Student: The target is an acyl-CoA thioesterase from Betaproteobacteria: MIDEPPWKHSPLPPFELIRQVAPTDIDELGHVNNVVYLAWVQDVAVAHWNSLTSPTLRETLLWVALRHEIDYKAEAVLGDSVIAVTWTGAARGLRYARHTQILRQRDRGLLAEAVTDYCPVNAQSRKPMRLPNDIAAYFRKD

The starting nanobody, numbered sequentially along its chain, is: QVQLVESGGGLVQVGGSLRLSCVVSGSVPRLARIGWYRQAPGKRREMVADIFIDGDIEYAGSVKGRFTISRDNAKKTSYLQMNNVKPEDTGVYYCRLRLSRVYWGQGTQVTVSS

This is the structural model for those sequences.
């Protein structure tokens, strides 16, 4: 029995970014520190955004993370590489959800999964802003 | 199962015009970031024009003012209007679509003759 992918209803296919575990990522127990998973969640979100947007838009629109929810499922160690897989979720007002799974590259085992709520902010005024309609269309309507 | 098919290439006289089309098929709701690249024999593939998701456009300096890129999301098609072509515009022109990954077309040959 095949489960449907969690991004089935996202307007875009998922985006992937590979990261190698560095020695500085490892805690005293020999495992990747939980904070590093959050850094990978942010890395893939930024990479996805940068892969699609113009430099001009990136200078005028910033994303502020309002909340991260992260579930840690399994451990990674030195020598592992991970695949961060991200896709857009629901929009509600000025809050835009993004989903991320962190997979072990070797076997695609789920290491962590997260949901992050973002708010777009104008870089000059520092106030929340609406997404242009063309960009807002890449989030699920609530 | 996303496919990009270029058309409109061929022989064109120096100073002439040519319009290339790239039709995108498959499960693609919108042309999020789409552009045109070209490759002359023995050279690396280089960007010619690119439209970002936000609609901003970037041109290579060598074609600015002569080429115009556009996209039609309803037809899932990008166009490259090539005006005042020069011999150095000769090459294979490829459509490039960026979604979660990059997709390329098979290319269409443009040959500028005197």
């Amino acid at each position: 029995m095949i489960d449907e992918p969690p991004w089935k209803h996202s307007p875009l296919p998922p985006f992937e970014l590979i990261r190698q575990v560095a020695p500085t990522d490892i805690d005293e127990l020999g495992h990747v520190n939980n904070v590093v998973y959050l850094a990978w969640v942010q890395d893939v979100a930024v990479a996805h955004w940068n892969s699609l947007t113009s430099p001009t838009l990136r200078e005028t629109l910033l994303w502020v993370a309002l909340r991260h929810e992260i579930d840690y499922k399994a451990e990674a160690v030195l020598g592992d590489s991970v695949i961060a897989v991200t896709w857009t979720g629901a929009a509600r007002g000025l809050r835009y959800a993004r989903h991320t799974q962190i997979l072990r590259q070797r076997d695609r085992g789920l290491l962590a999964e997260a949901v992050t709520d973002y708010c777009p902010v104008n870089a000059q005024s520092r106030k929340p802003m609406r997404l242009p309609n063309d960009i807002a269309a890449y989030f699920r309507k609530d | 199962q996303v496919q990009l098919v270029e058309s409109g290439g061929g022989l064109v006289q120096v100073g002439g015009s040519l319009r290339l089309s790239c039709v995108v098929s498959g499960s693609v709701p919108r042309l999020a970031r789409i552009g045109w690249y070209r490759q002359a024999p023995g050279k690396r593939r280089e960007m010619v024009a690119d439209i970002f998701i936000d609609g901003d456009i970037e041109y290579a300096g060598s074609v600015k003012g002569r080429f115009t890129i556009s996209r039609d999301n309803a037809k899932k098609t990008s166009y490259l209007q090539m005006n005042n072509v020069k011999p150095e515009d000769t090459g294979v022109y490829y459509c490039r679509l960026r979604l979660s990954r990059v997709y390329w077309g098979q290319g269409t040959q443009v040959t500028v003759s005197s």

Tutor: All the structures and outcomes here are computed predictions, not measurements.

Student: Is Phe52→Ile + Asp56→Thr in the binder a gain, a loss or neutral for binding?

Tutor: A large predicted loss. In CDR2, Phe52 lies against target Thr53, Ser54 and Pro55, while Asp56 touches target Ser54 and hydrogen-bonds to target Thr56. The variant has no reliable pose, so the contacts cannot show which replacement matters.

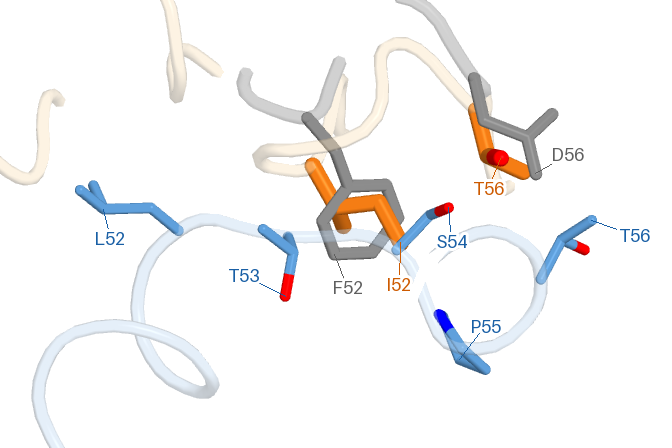
Phe52→Ile + Asp56→Thr laid onto the earlier pose near target Leu52 to Thr56, with old side chains gray, new ones orange and target residues blue. Only one of the repeated predictions is pictured each time, with dashes for its possible hydrogen bonds; some don't hold up in repeat predictions, and the text doesn't count them.

Student: How does Gly55→Ser + Arg98→Thr affect binding?

Tutor: Favourably, by prediction, and this becomes the running best. Glycine made no steady contact, whereas Ser55 hydrogen-bonds to target Asp134, and neighbouring Asp54 now reaches target Ile135. In CDR3, Thr98 keeps arginine's contacts with target Ser51 and Leu52. The new bond may help, but neither replacement is tested alone.

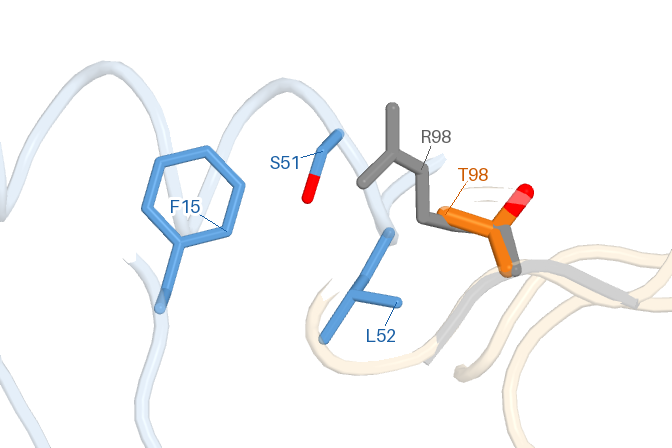
Arg98→Thr beside target Phe15, Ser51 and Leu52.

Student: Does Pro29→Phe undermine what the running best does well?

Tutor: Yes, predicted binding weakens. This CDR1 proline grazes target Pro11, and the phenylalanine finds no steady partner. Leu31 gains target Leu12 and Tyr138, but Arg30 leaves that tyrosine, and the new contacts with target Asp134 and Ile135 disappear, suggesting that the loops shift.

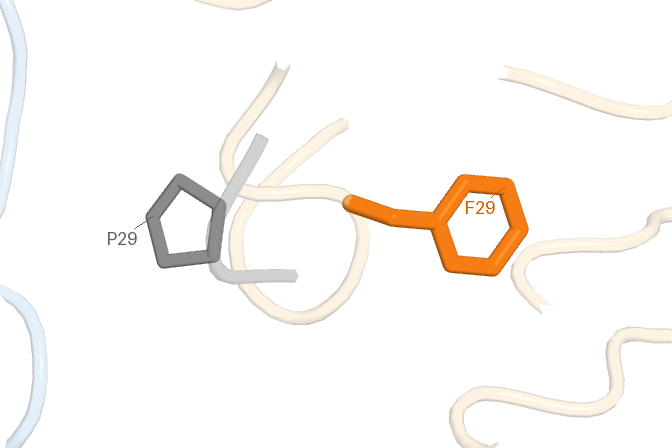
Pro29→Phe, with the old binder laid onto the new pose and no target residue close enough to draw.

Student: How would you label Arg30→Gly?

Tutor: A predicted gain, and it is carried forward. Arginine rested on Tyr138 in a target helix, which glycine only brushes. However, Pro29 now packs against that ring, and Ser100 gains target Phe15 and a hydrogen bond to the target Pro13 backbone, though Asp54 loses target Ile135. Removing a long side chain may let CDR1 settle better.

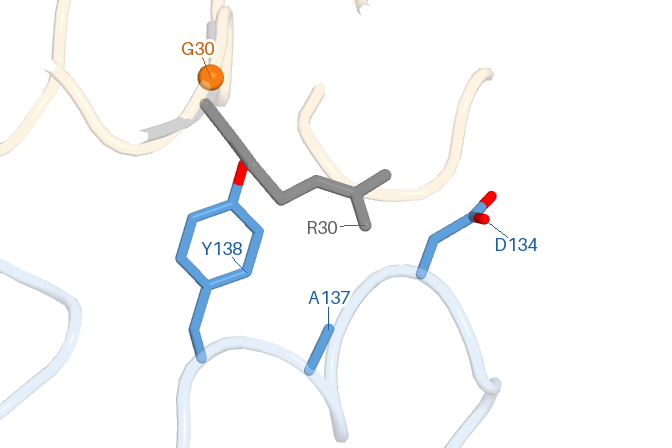
Arg30→Gly near target Asp134, Ala137 and Tyr138.

Student: Characterise the effect of Pro29→Phe + Ser100→Gly.

Tutor: Strongly unfavourable in the prediction, with no dependable pose. Pro29 was touching target Pro11 and Tyr138. Ser100 packed against target Pro13 and Phe15 and hydrogen-bonded to target His48 and the Pro13 backbone. Losing its hydroxyl could contribute, but that is an inference.

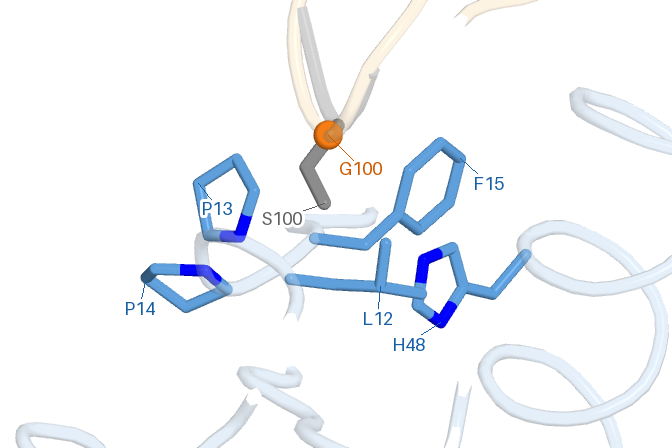
Ser100→Gly beside target Pro13, Phe15 and His48.

Student: Does Pro29→Phe + Ala32→Pro + Ser100→Gly set the running best back?

Tutor: No, it is predicted to build on it, and all three replacements stay. Alanine touched only target Tyr138, while Pro32 also reaches target Leu12 and Leu52. Phe29 adds target Ala137 to proline's former partners. Gly100 merely skims target Pro13 to Phe15, and Asp56 loses its bond to target Thr56.

Only Pro32 separates this variant from the previous one, so it earns the credit in this setting. Its rigid, nonpolar ring plausibly fills a hydrophobic gap and steadies CDR1.

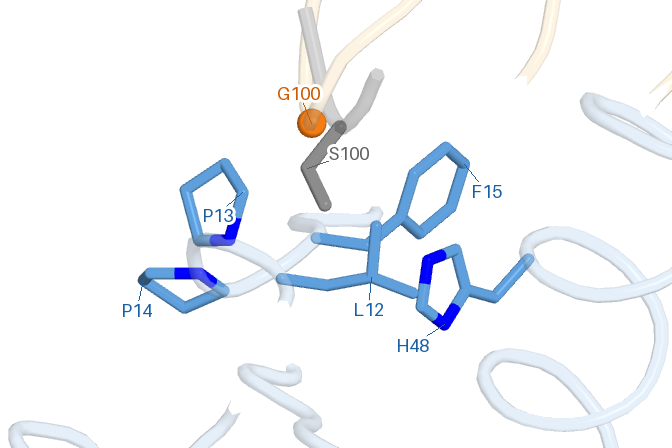
Ser100→Gly near target Pro13, Pro14 and Phe15.

Student: Gain, loss or neutral for Gly30→Asp + Arg33→Ser?

Tutor: A large computed loss, without a trustworthy pose. Arg33 in CDR1 hydrogen-bonded to the target Ser51 backbone and lay against target Leu52, a reach that serine probably lacks. Aspartate also adds charge where glycine brushed target Tyr138. Either could be responsible.

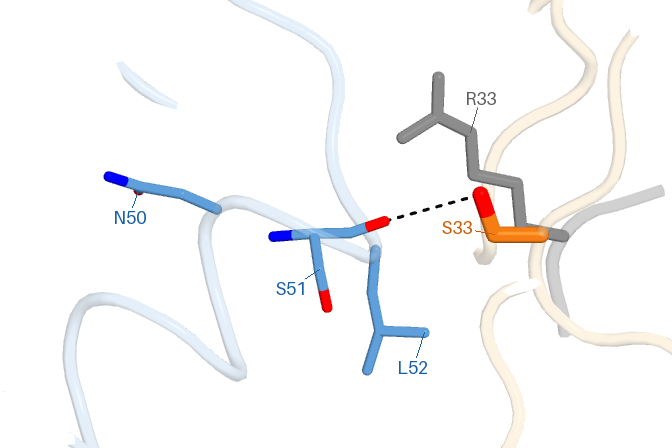
Arg33→Ser beside target Asn50, Ser51 and Leu52.

Student: What does Phe52→Trp do to binding?

Tutor: It is expected to weaken it. Both rings cover the target from Leu52 to Pro55, so the contacts do not explain the drop. The larger ring may fit less comfortably.

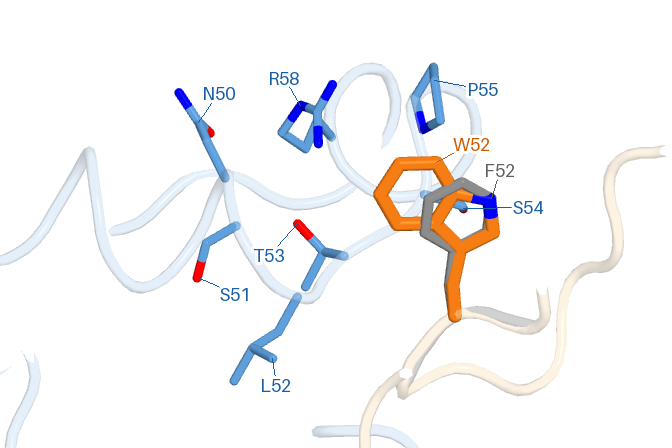
Phe52→Trp against target Leu52, Thr53, Ser54 and Pro55.

Student: Does Arg33→Leu + Thr98→Ala undercut the running best?

Tutor: Yes, severely, according to the prediction. Leu33 still touches target Leu52, but its side chain cannot hydrogen-bond to the target Ser51 backbone. Ala98 barely reaches the leucine that threonine packed against. Ile53 also loses target Ile135, while Asp56 gains a bond to target Ser54. Arginine's hydrogen bond looks valuable, although this step does not isolate it.

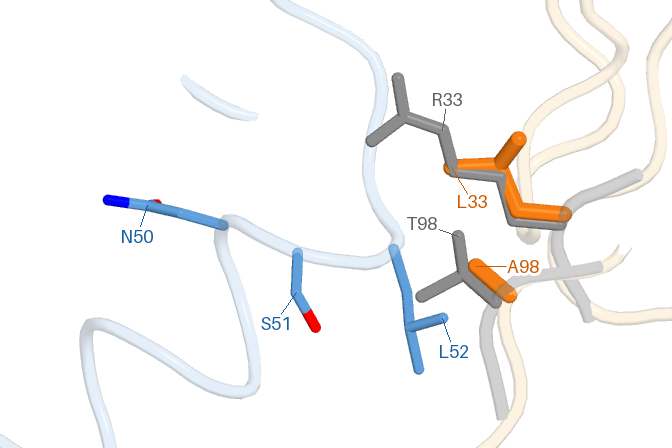
Arg33→Leu + Thr98→Ala near target Ser51 and Leu52.

Student: Which label fits Pro32→Gly + Phe52→Tyr + Gly100→Ser?

Tutor: A predicted loss. Gly32 gives up target Leu12 and Leu52 and scarcely meets Tyr138. Tyr52 also loses target Leu52, and Leu99 leaves target Pro13. Ser100 bonds to the target Pro13 backbone again, as does Asp56 to target Thr56, but these bonds apparently cannot repay the lost packing.

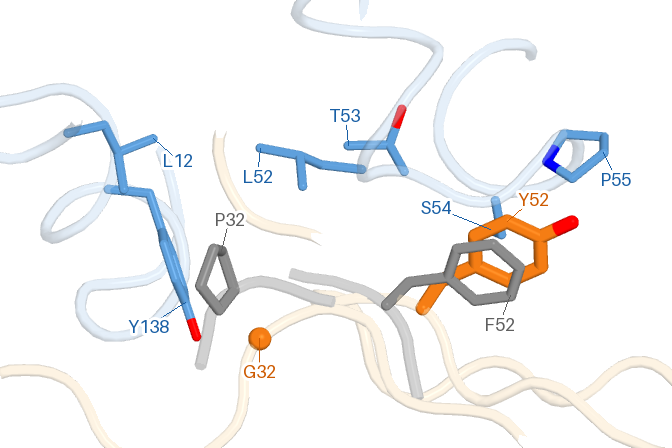
Pro32→Gly + Phe52→Tyr with target Leu12, Leu52 to Pro55, and Tyr138.

Student: Describe the effect of Phe29→Ile + Pro32→Ala.

Tutor: Unfavourable, as modelled. Ile29 keeps target Pro11 and Tyr138 but misses Ala137. Ala32 holds only target Tyr138, releasing both leucines, while Asp56 recovers its bond to target Thr56. This fits the idea that Pro32 fills a useful space, though both replacements shed contacts.

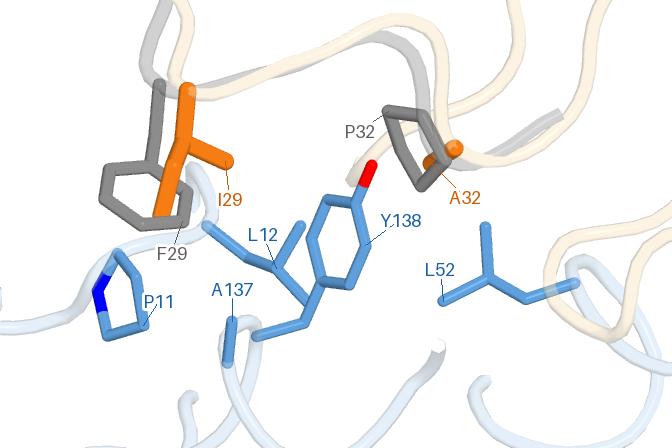
Phe29→Ile + Pro32→Ala among target Pro11, Leu12, Leu52, Ala137 and Tyr138.

Student: Does Phe29→His compromise the running best?

Tutor: No, it keeps pace in predicted binding, though Phe29 is retained. Histidine's smaller, more polar ring still meets target Pro11 and Tyr138. The contact it drops, with target Ala137, therefore seems dispensable.

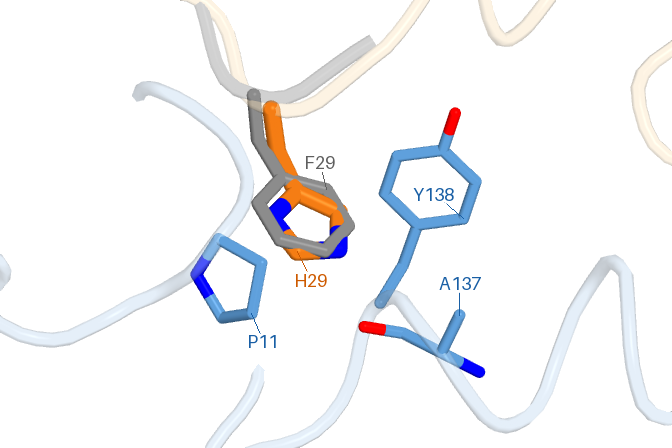
Phe29→His beside target Pro11, Ala137 and Tyr138.

Student: Is Asp54→Glu a gain, a loss or neutral?

Tutor: A large predicted loss. Binder Asp54 hydrogen-bonds to both the backbone and side chain of target Ser54 and packs against target Leu57. With glutamate, no convincing pose emerges. The charge is unchanged, so the extra length may be awkward in this version of CDR2.

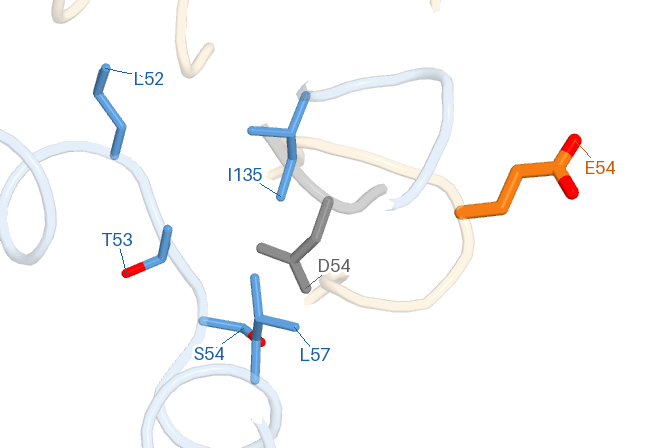
Asp54→Glu laid onto the earlier pose near target Ser54, Leu57 and Ile135.

Student: How does binding respond to Gly30→Arg + Pro32→Gly + Phe52→Tyr?

Tutor: It suffers in the prediction. Arg30 gains packing on target Ala137 and Tyr138, but Phe29 loses that tyrosine, as though the two compete. Again Gly32 abandons both target leucines and Tyr52 loses target Leu52. Thinner coverage of that hydrophobic patch is a plausible cause.

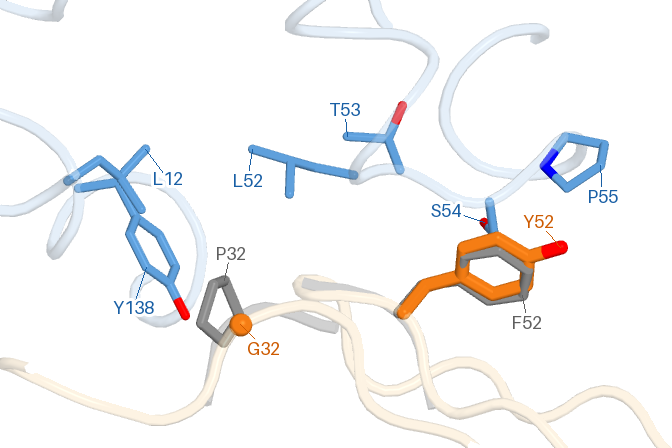
Pro32→Gly + Phe52→Tyr near target Leu12, Leu52, Pro55 and Tyr138.

Student: Does Phe52→Asp + Ile53→Leu + Leu99→Pro undermine the running best?

Tutor: Yes, the predicted drop is large, and the pose is uncertain. Aspartate puts a charge where a ring covered target Leu52 to Pro55. Ile53 made a backbone-to-backbone hydrogen bond with target Leu52 and packed against it, Thr53, Ile135 and Tyr138, so its shape may matter. Leu99 rested on target Pro13, and proline could bend CDR3. These effects cannot be separated.

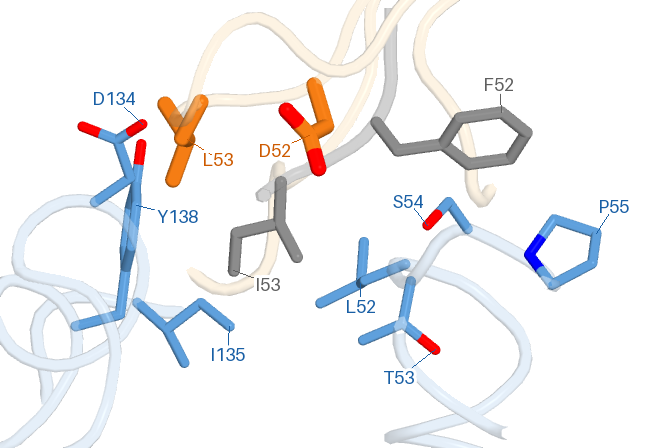
Phe52→Asp + Ile53→Leu laid onto the earlier pose near target Leu52 to Pro55, Ile135 and Tyr138.

Student: How would you classify Phe29→Leu + Asp54→Glu + Ser55→Gly?

Tutor: Neutral by prediction, so the running best stands. Glu54 keeps both hydrogen bonds to target Ser54 and touches target Leu57 and Ile135, while Asp56 adds a bond to that serine. Gly55 loses target Asp134, Leu29 retains only target Tyr138, and Phe52 leaves target Pro55. So glutamate can fit, perhaps because the adjacent glycine loosens the loop, although Leu29 arrives with it.

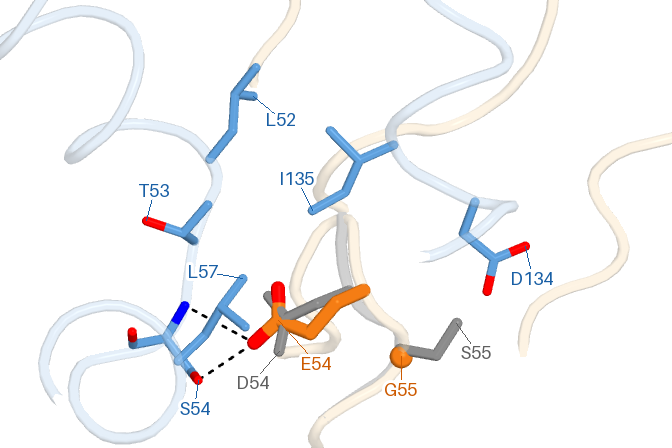
Asp54→Glu + Ser55→Gly near target Ser54, Leu57, Asp134 and Ile135.

Student: Characterise Leu31→Phe + Ile53→Val + Asp56→Glu.

Tutor: Very unfavourable for modelled binding. Val53 and Glu56 keep their predecessors' partners, and Phe31 makes a backbone hydrogen bond to target Tyr138, which leucine only grazed. Pro32 does lose target Leu12, but the contacts hardly explain so large a decline.

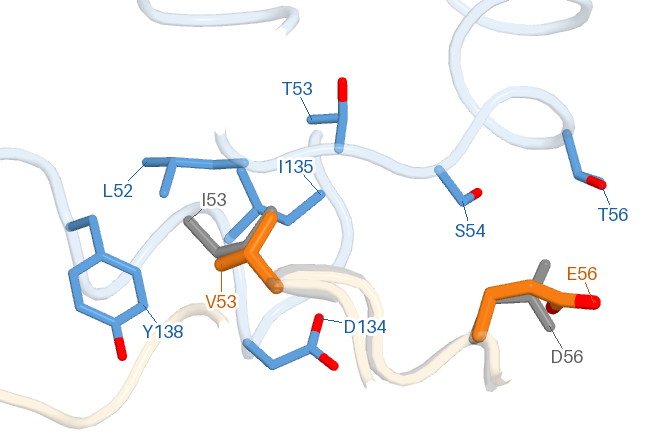
Ile53→Val + Asp56→Glu with target Leu52, Ser54, Ile135 and Tyr138.

Student: Does Phe29→Lys + Phe52→Gly + Ser55→Arg erode the running best's strengths?

Tutor: Yes, predicted binding falls sharply. Lys29 keeps only target Pro11, and Gly52 surrenders nearly all the ring's packing. Asp54 loses its bond to the target Ser54 backbone, though Asp56 gains one to that residue. Arg55 turns serine's hydrogen bond with target Asp134 into a salt bridge, which apparently cannot make up for two missing aromatic rings.

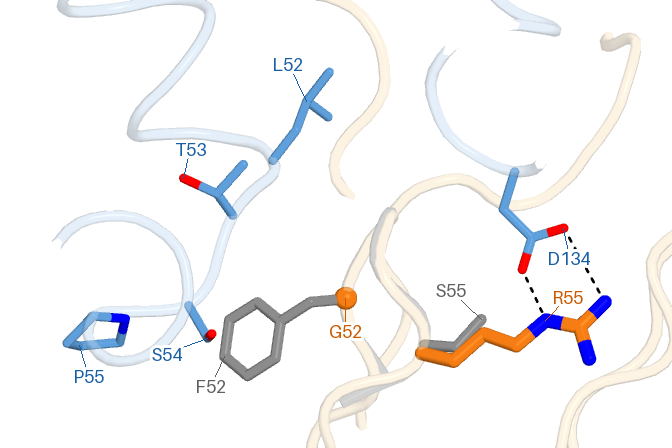
Phe52→Gly + Ser55→Arg near target Leu52 to Pro55 and Asp134.

Student: Which design comes out best overall?

Tutor: The one carrying Pro29→Phe + Arg30→Gly + Ala32→Pro + Gly55→Ser + Arg98→Thr + Ser100→Gly. It has a confidently modelled interface and is predicted to bind far better than the start: QVQLVESGGGLVQVGGSLRLSCVVSGSVFGLPRIGWYRQAPGKRREMVADIFIDSDIEYAGSVKGRFTISRDNAKKTSYLQMNNVKPEDTGVYYCRLTLGRVYWGQGTQVTVSS

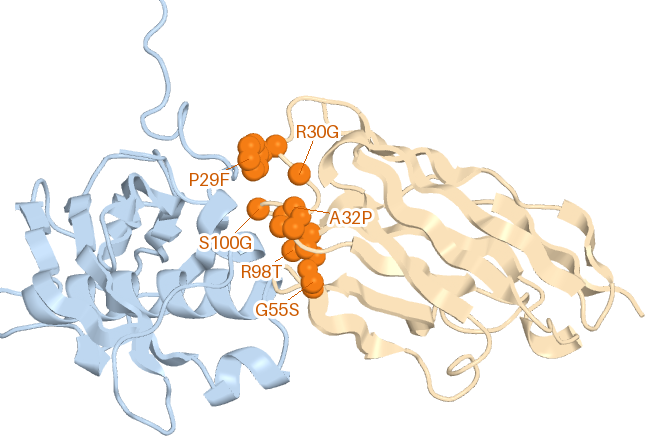
The whole final complex, with the target pale blue, the binder pale orange and side chains that differ from the start as orange spheres.

Student: What does this target want from a binder?

Tutor: The predictions favor close nonpolar packing around target Leu12, Leu52 and Tyr138, supplied by binder Pro32 and Ile53, with Phe52 covering target Leu52 to Pro55. Glycine suits position 30. Phenylalanine or histidine serves at 29 once Pro32 is present. Thr98 and Leu99 add packing on target Leu52 and Pro13.

The favored hydrogen bonds join binder Arg33 to the target Ser51 backbone, the Ile53 backbone to target Leu52, and Asp54 to target Ser54. The bonds from Ser55 and Ser100 appear dispensable in some combinations.

The predictions argue against tryptophan at 52 and against lengthening Asp54 on its own. Shrinking Pro32, replacing Arg33 or Ile53, and other replacements at 52 also fare poorly, though always alongside further changes. Avoid trading the central packing for an extra hydrogen bond or salt bridge.